# Exploring a minibinder against a DUF2188 protein

The target is a bacterial DUF2188 domain-containing protein.

Target sequence: MGKNQWVSPRDDKWAVHGEGNSKDTKIFDKKSDAVEYGKNISKNQQSEFIVQKKNGQIQSKDSFGNDPLPPRDTEH

Starting binder: SSETLRFTAILKTKRRALEIIGTLNTKKGPLEYGAFAEVDKNDRRDFPFTLSDPRNGDTLDIVALVGKRRVRLATVTLRLPKDFQ

Folding the sequences together gives this model.
Amino acid sequence: MGKNQWVSPRDDKWAVHGEGNSKDTKIFDKKSDAVEYGKNISKNQQSEFIVQKKNGQIQSKDSFGNDPLPPRDTEH
Amino acid sequence: SSETLRFTAILKTKRRALEIIGTLNTKKGPLEYGAFAEVDKNDRRDFPFTLSDPRNGDTLDIVALVGKRRVRLATVTLRLPKDFQ
């Protein structure tokens, strides 16, 4: 299983990076290209895919595991 | 247009890279913001957040992502001027 993937804003560009990695995997001018690239990584690794808005707000979180409704057990 | 509130969460940690989630709890539900910080020479990590349209009394939960777990760091209650709305 791979790390969750993020699409995050960078100075009017968009970065794809793995959660906890210190370096971006790839930088794109267009958000749509970053989303496609990062989504493909998450699909191949069966991880979560997180997309941010330009202001840092999380726009979406998608799970690409085997569970079509990815409810996790709640941790207390 | 929406109002914005900027703040910086300051964390001391020895982790080289860390994602932090700020969850603004509004009357309409939570809004999540992500911030990421890289190496700082004094183990200090500054996590800037820009919140859209916060209201007085909203709370902000700050959580660090550490491996597969979420670690709660703080909760802040926003105190905005009453005539702001």

All structures and binding effects here are computed, and none has been tested experimentally.

## A17Y/E32N

What happens when the binder takes on A17Y/E32N?

Prediction: The variant ranks worse than the starting design, which remains the current lead. Binder A17 originally rests against target S22, while binder E32 forms a backbone hydrogen bond with target I58 and a salt bridge with target K61. The variant cannot be placed reliably, leaving the cause unclear.

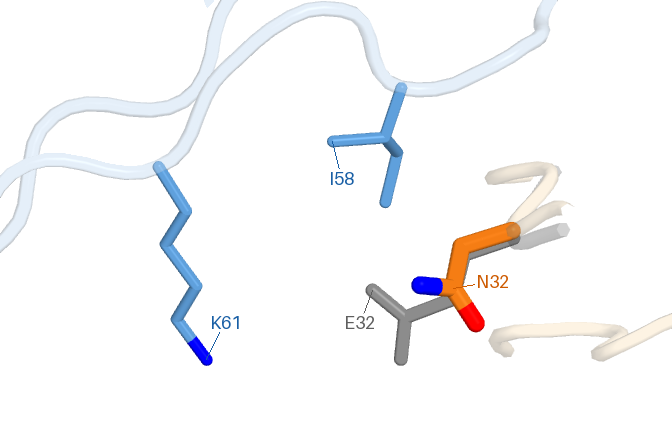
Binder E32N beside target I58 and K61, with the old side chain gray, the new one orange and target residues blue. The close-ups each come from a single predicted structure, whose polar contacts are dashed; the description keeps to bonds found in a majority of the models.

## A17H/L65V

How does the binder fare with A17H/L65V?

Prediction: Computed binding goes down. Binder H17 reaches target N21 as well as S22, but shortening binder L65 to valine loses target W6 while keeping target E19. The added contact apparently cannot offset the pair's costs.

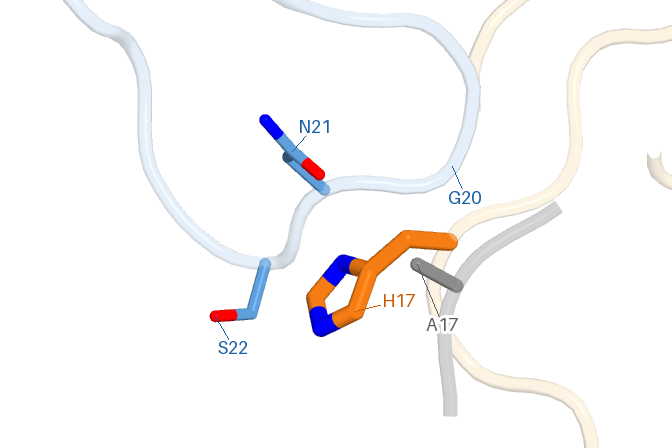
Binder A17H with target G20, N21 and S22.

## Y33W/K68Y

What do the aromatic replacements Y33W/K68Y do?

Prediction: Predicted affinity decreases. In the current lead, binder Y33 lies against target G56 and Q57, and the binder's loop residue K68 grazes target G2. Tryptophan may fit that surface poorly, but without a dependable model of the complex, neither replacement can be singled out.

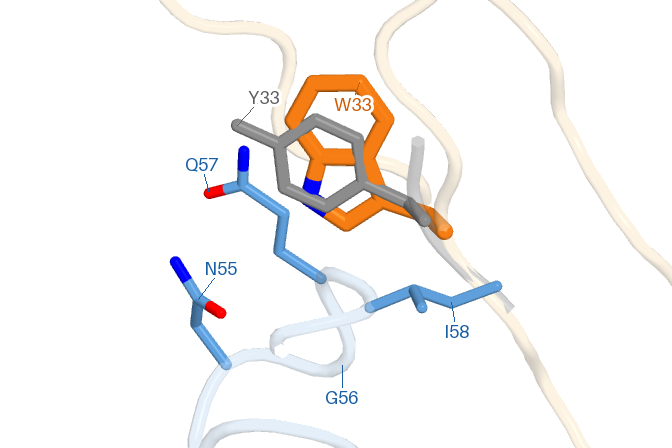
Binder Y33W with target N55 through I58.

## E38R/L65F

Where does E38R/L65F rank?

Prediction: It ranks worse. Binder E38 only brushes target S22, whereas arginine lies against it, hydrogen bonds to its backbone and forms a salt bridge with target D24. It also approaches the positive target R10, and repulsion may offset those gains. Binder F65 keeps leucine's contacts with target W6 and E19.

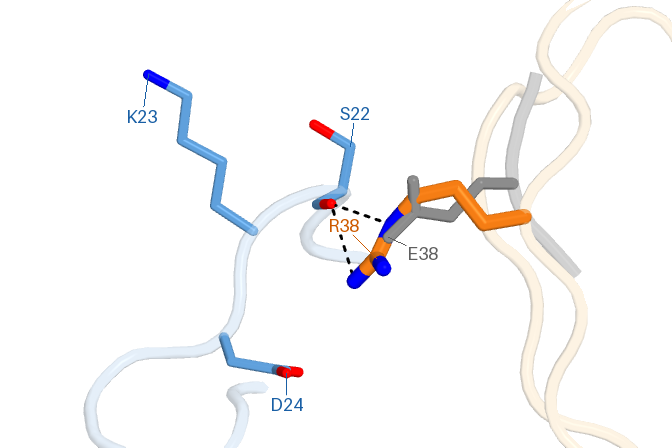
Binder E38R with target S22, K23 and D24.

## E32V/K68R

What follows from E32V/K68R?

Prediction: Computed binding falls. Binder V32 preserves the backbone hydrogen bond and packing with target I58 but cannot form the salt bridge to target K61. Binder R68 merely skims target M1 and G2. The lost charge pair is the clearest difference, though it need not be the cause.

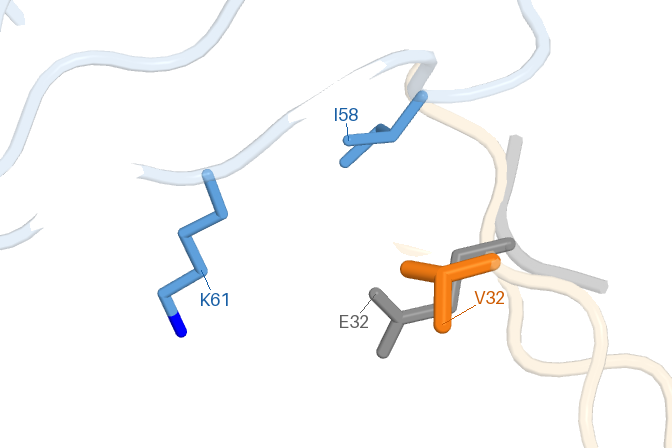
Binder E32V with target I58 and K61.

## E32A/L65Y

How does E32A/L65Y compare with the current lead?

Prediction: It ranks far worse, with no trustworthy bound arrangement. Alanine removes the binder charge that paired with target K61, and tyrosine adds bulk where binder L65 met target W6 and E19. Either could contribute.

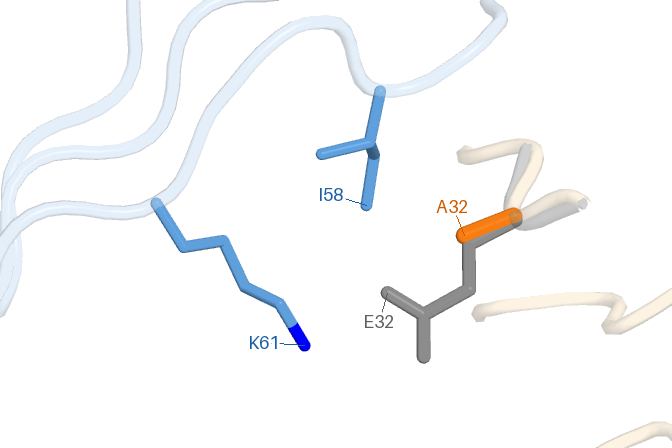
Binder E32A, overlaid on the earlier design's pose, with target I58 and K61.

## I21K/R69S

What is the effect of I21K/R69S?

Prediction: Predicted affinity decreases sharply, and the binder's placement becomes uncertain. Binder I21 originally sits against target W6, while binder R69 has no lasting target contact. Putting charged lysine where a hydrophobic side chain met an aromatic ring is the likelier problem, though it is not tested alone.

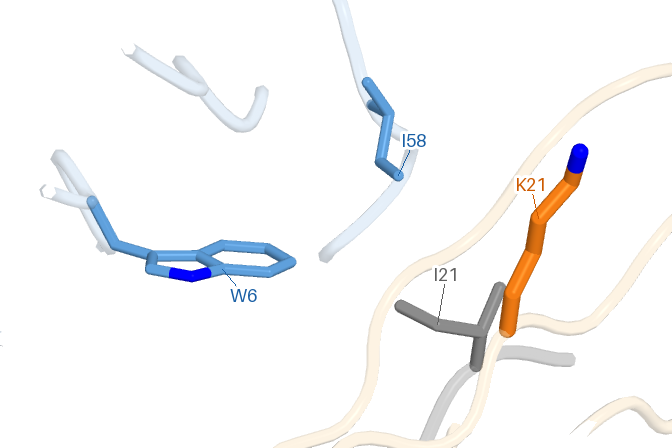
Binder I21K with target W6 and I58.

## E38P/K68Y

Which way does E38P/K68Y move the design?

Prediction: Computed binding is essentially unchanged, and the starting design stays the current lead. Binder P38 gives up a faint contact with target S22, while binder Y68 settles against target M1. These peripheral contacts may matter little, or their effects may cancel.

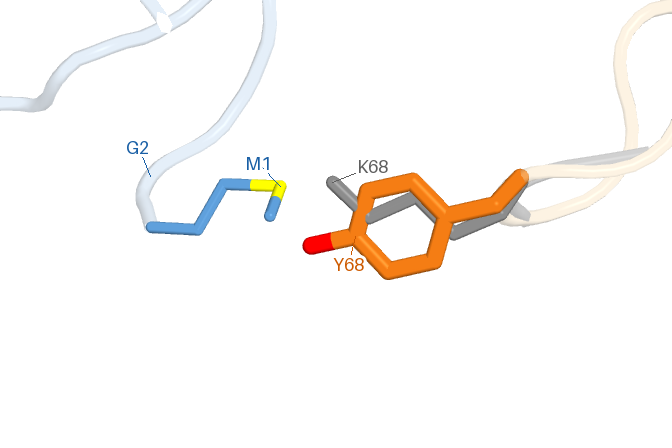
Binder K68Y with target M1 and G2.

## T8S/S52D

What comes of T8S/S52D?

Prediction: Predicted affinity increases greatly, and both replacements carry forward into the current lead. Binder S52 hardly reaches target N55, but aspartate hydrogen bonds to it, a natural pairing of carboxylate and amide. Binder position 8 has no persistent target contact before or after, so D52 is the more plausible contributor, although its effect is not isolated.

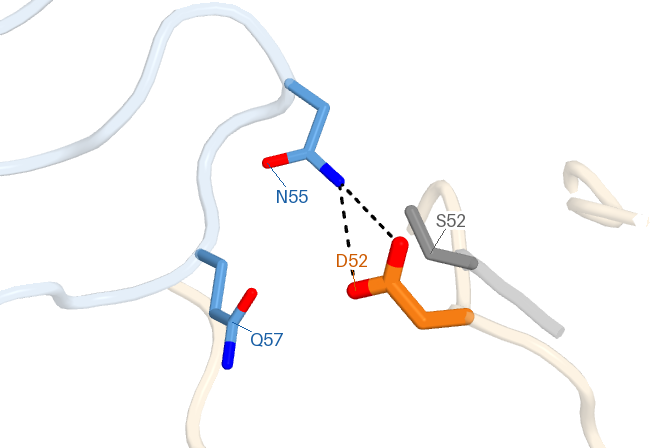
Binder S52D with target N55 and Q57.

## L65D/G67E

How do the acidic replacements L65D/G67E fare?

Prediction: Computed binding drops steeply. Binder position 65 loses its packing against target E19 and brings a negative charge near target E48, while position 67 loses a light touch on target E19. Elsewhere, binder A17 gains contact with target G20, and binder I21 with target I58. Repulsion and lost packing plausibly outweigh these additions.

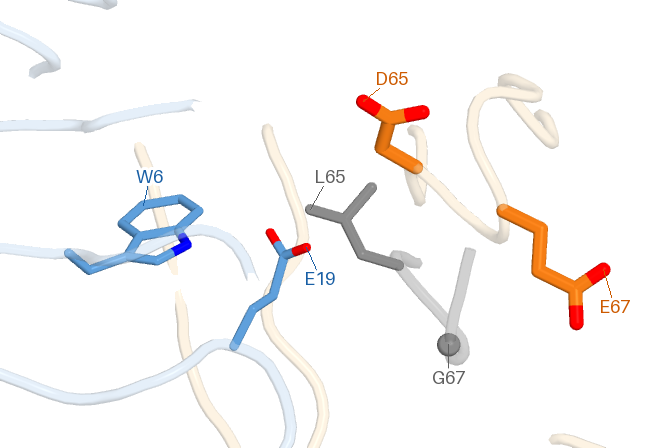
Binder L65D/G67E with target W6 and E19.

## L31A/Y33F

What happens with L31A/Y33F?

Prediction: The variant ranks far worse and has no reliable docking arrangement. In the current lead, binder Y33 rests against target Q57, which binder L31 also brushes. Losing tyrosine's hydroxyl or leucine's bulk could unsettle this binder strand.

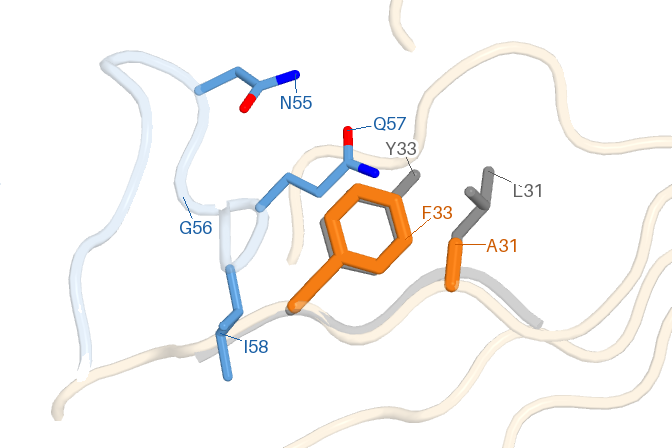
Binder L31A/Y33F with target N55 through I58.

## E32P/F36H

Where does E32P/F36H land?

Prediction: It ranks better and becomes the current lead, retaining T8S/S52D. Binder P32 loses the salt bridge to target K61 but keeps its packing and backbone hydrogen bond with target I58, since proline's carbonyl can still accept one. Binder F36 lay against target S22, whereas histidine only grazes target N21 and S22. The contacts do not explain the gain. Proline might preorganize the strand, or histidine might better suit polar surroundings.

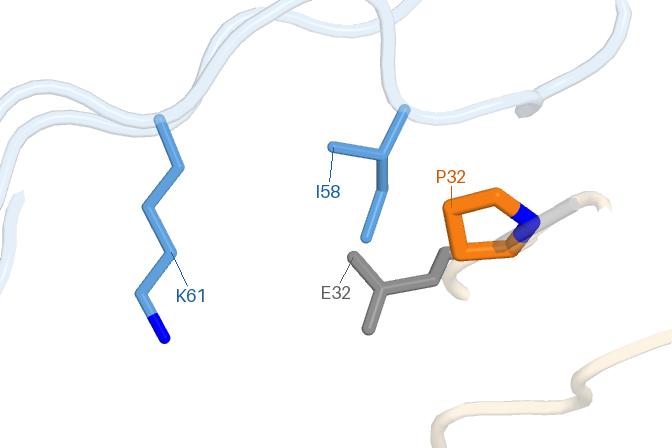
Binder E32P with target I58 and K61.

## A17Q/E19V

How does the binder respond to A17Q/E19V?

Prediction: Predicted affinity decreases greatly, and no convincing complex emerges. Binder E19 normally lies against target W6 and E19 and hydrogen bonds to the backbone of target G20. Valine's side chain cannot make that bond, and glutamine at binder position 17 may crowd target S22.

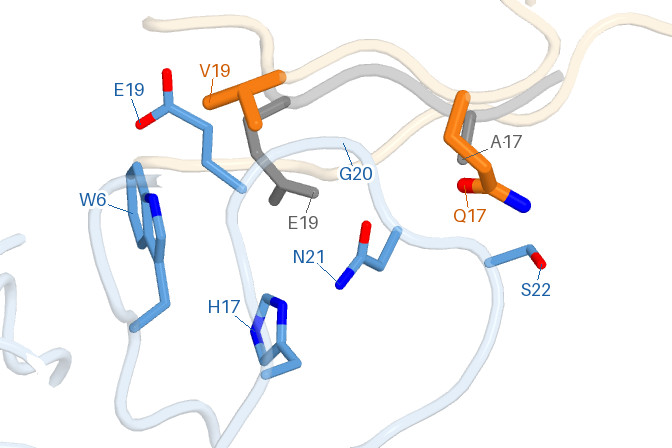
Binder A17Q/E19V with target W6, H17 and E19 through S22.

## E19D/P32E

What does E19D/P32E, which restores the original glutamate at position 32, do?

Prediction: Computed binding goes down sharply. Binder D19 keeps glutamate's partners and adds packing and a hydrogen bond with target H17. Binder E32 regains the salt bridge to target K61, and binder H36 bonds to the backbone of target N21. These extra contacts leave the decline unexplained; the shorter acid or the loss of proline's rigidity may be costly.

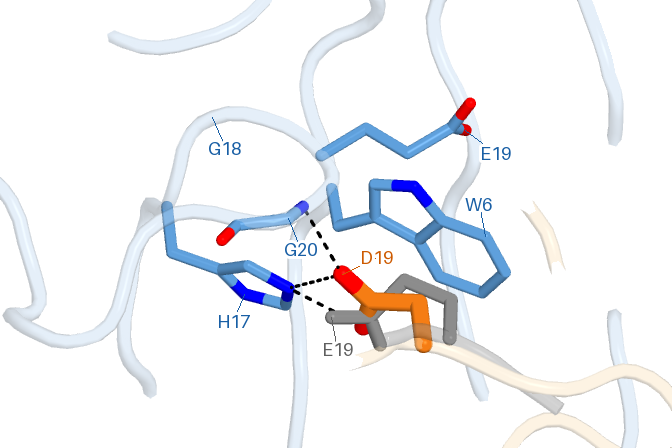
Binder E19D with target W6 and H17 through G20.

## L31I/L65I

What about the isomer replacements L31I/L65I?

Prediction: The variant ranks far worse. Binder I31 makes fuller contact with target Q57, and binder I65 still meets target E19, so the contacts offer no explanation. Isoleucine branches closer to the backbone than leucine, which might disturb local packing.

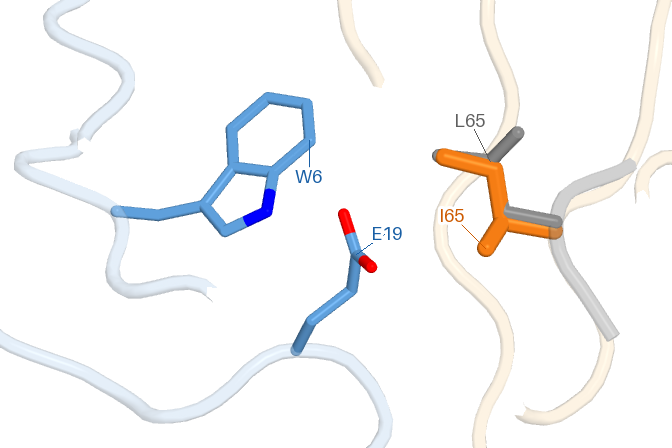
Binder L65I with target W6 and E19.

## Y33V/G67D

How does Y33V/G67D perform?

Prediction: Predicted affinity falls steeply, leaving the bound geometry uncertain. Valine removes the binder ring that covered target G56 and Q57. Aspartate replaces a flexible binder loop glycine beside target E19, possibly adding strain or repulsion.

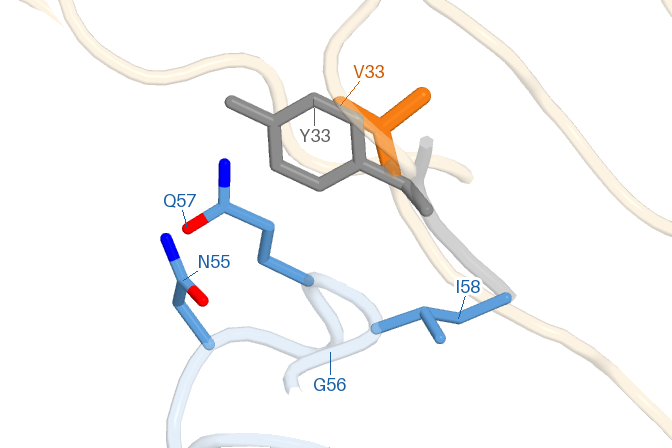
Binder Y33V, overlaid on the earlier design's pose, with target N55 through I58.

## Y33L/A35V

What results from Y33L/A35V?

Prediction: This pair ranks far worse, without a dependable placement on the target. Leucine lacks the flat ring that binder Y33 presents to target G56 and Q57. Valine enlarges binder A35, which only just reached target Q52. Lost surface or crowding could be responsible.

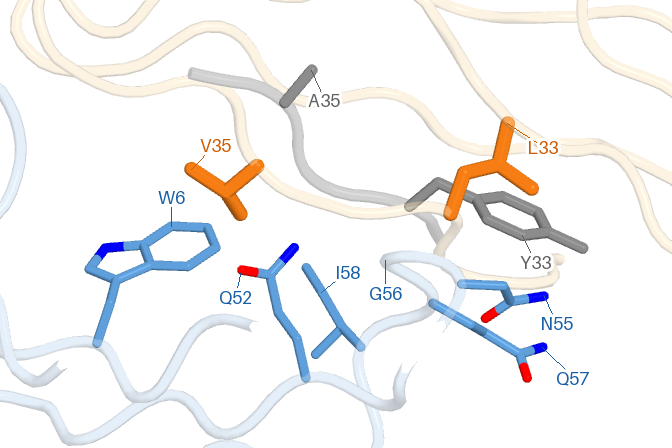
Binder Y33L/A35V, overlaid on the earlier design's pose, with target W6, Q52 and N55 through I58.

## E19P/E38F

Where does E19P/E38F leave the design?

Prediction: Computed binding goes far down, and the complex cannot be modeled with confidence. Proline removes the binder carboxylate beside target G20 and may distort its strand. Phenylalanine adds a hydrophobic ring where binder E38 now rests against polar target S22. Their effects cannot be separated.

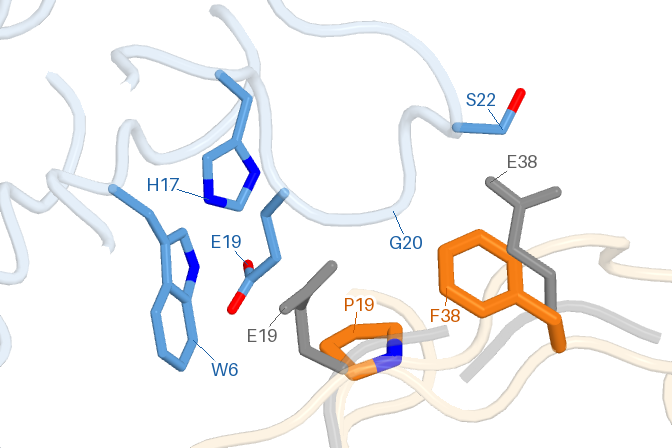
Binder E19P/E38F with target W6, H17, E19, G20 and S22.

## The overall best design

The best design carries T8S/E32P/F36H/S52D. It ranks far better than the start and has a confidently predicted interface.

Final binder: SSETLRFSAILKTKRRALEIIGTLNTKKGPLPYGAHAEVDKNDRRDFPFTLDDPRNGDTLDIVALVGKRRVRLATVTLRLPKDFQ

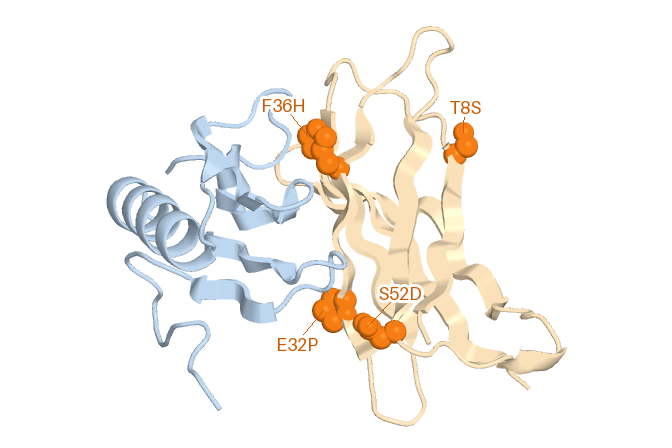
The whole final complex, with the target pale blue, the binder pale orange and side chains that differ from the start as orange spheres.

## What this target wants from a binder

The predictions favor a binder strand that pairs with the target's backbone. Binder P32 hydrogen bonds to target I58, and binder G34 to target G56 and Q52. Proline at binder position 32, introduced alongside H36, shows that the salt bridge to target K61 is dispensable in that setting. Binder Y33 covers target G56 and Q57, and every variant replacing this tyrosine ranks worse. Nearby, target N55 appears to suit a hydrogen bond acceptor such as binder D52, with binder T50 packed alongside.

Around target W6 and the target loop from E19 to S22, the models favor a small binder A17, a glutamate at binder position 19 that reaches the backbone of target G20, and hydrophobic binder I21 and L65. No variant replacing that leucine holds its rank, even with isoleucine.

The predictions argue against acids at binder positions 65 and 67, lysine facing target W6, and extra bulk at binder position 17. Because replacements come in pairs, these individual preferences remain inferences. Added contacts alone are a poor guide, since several variants gain them while predicted affinity decreases.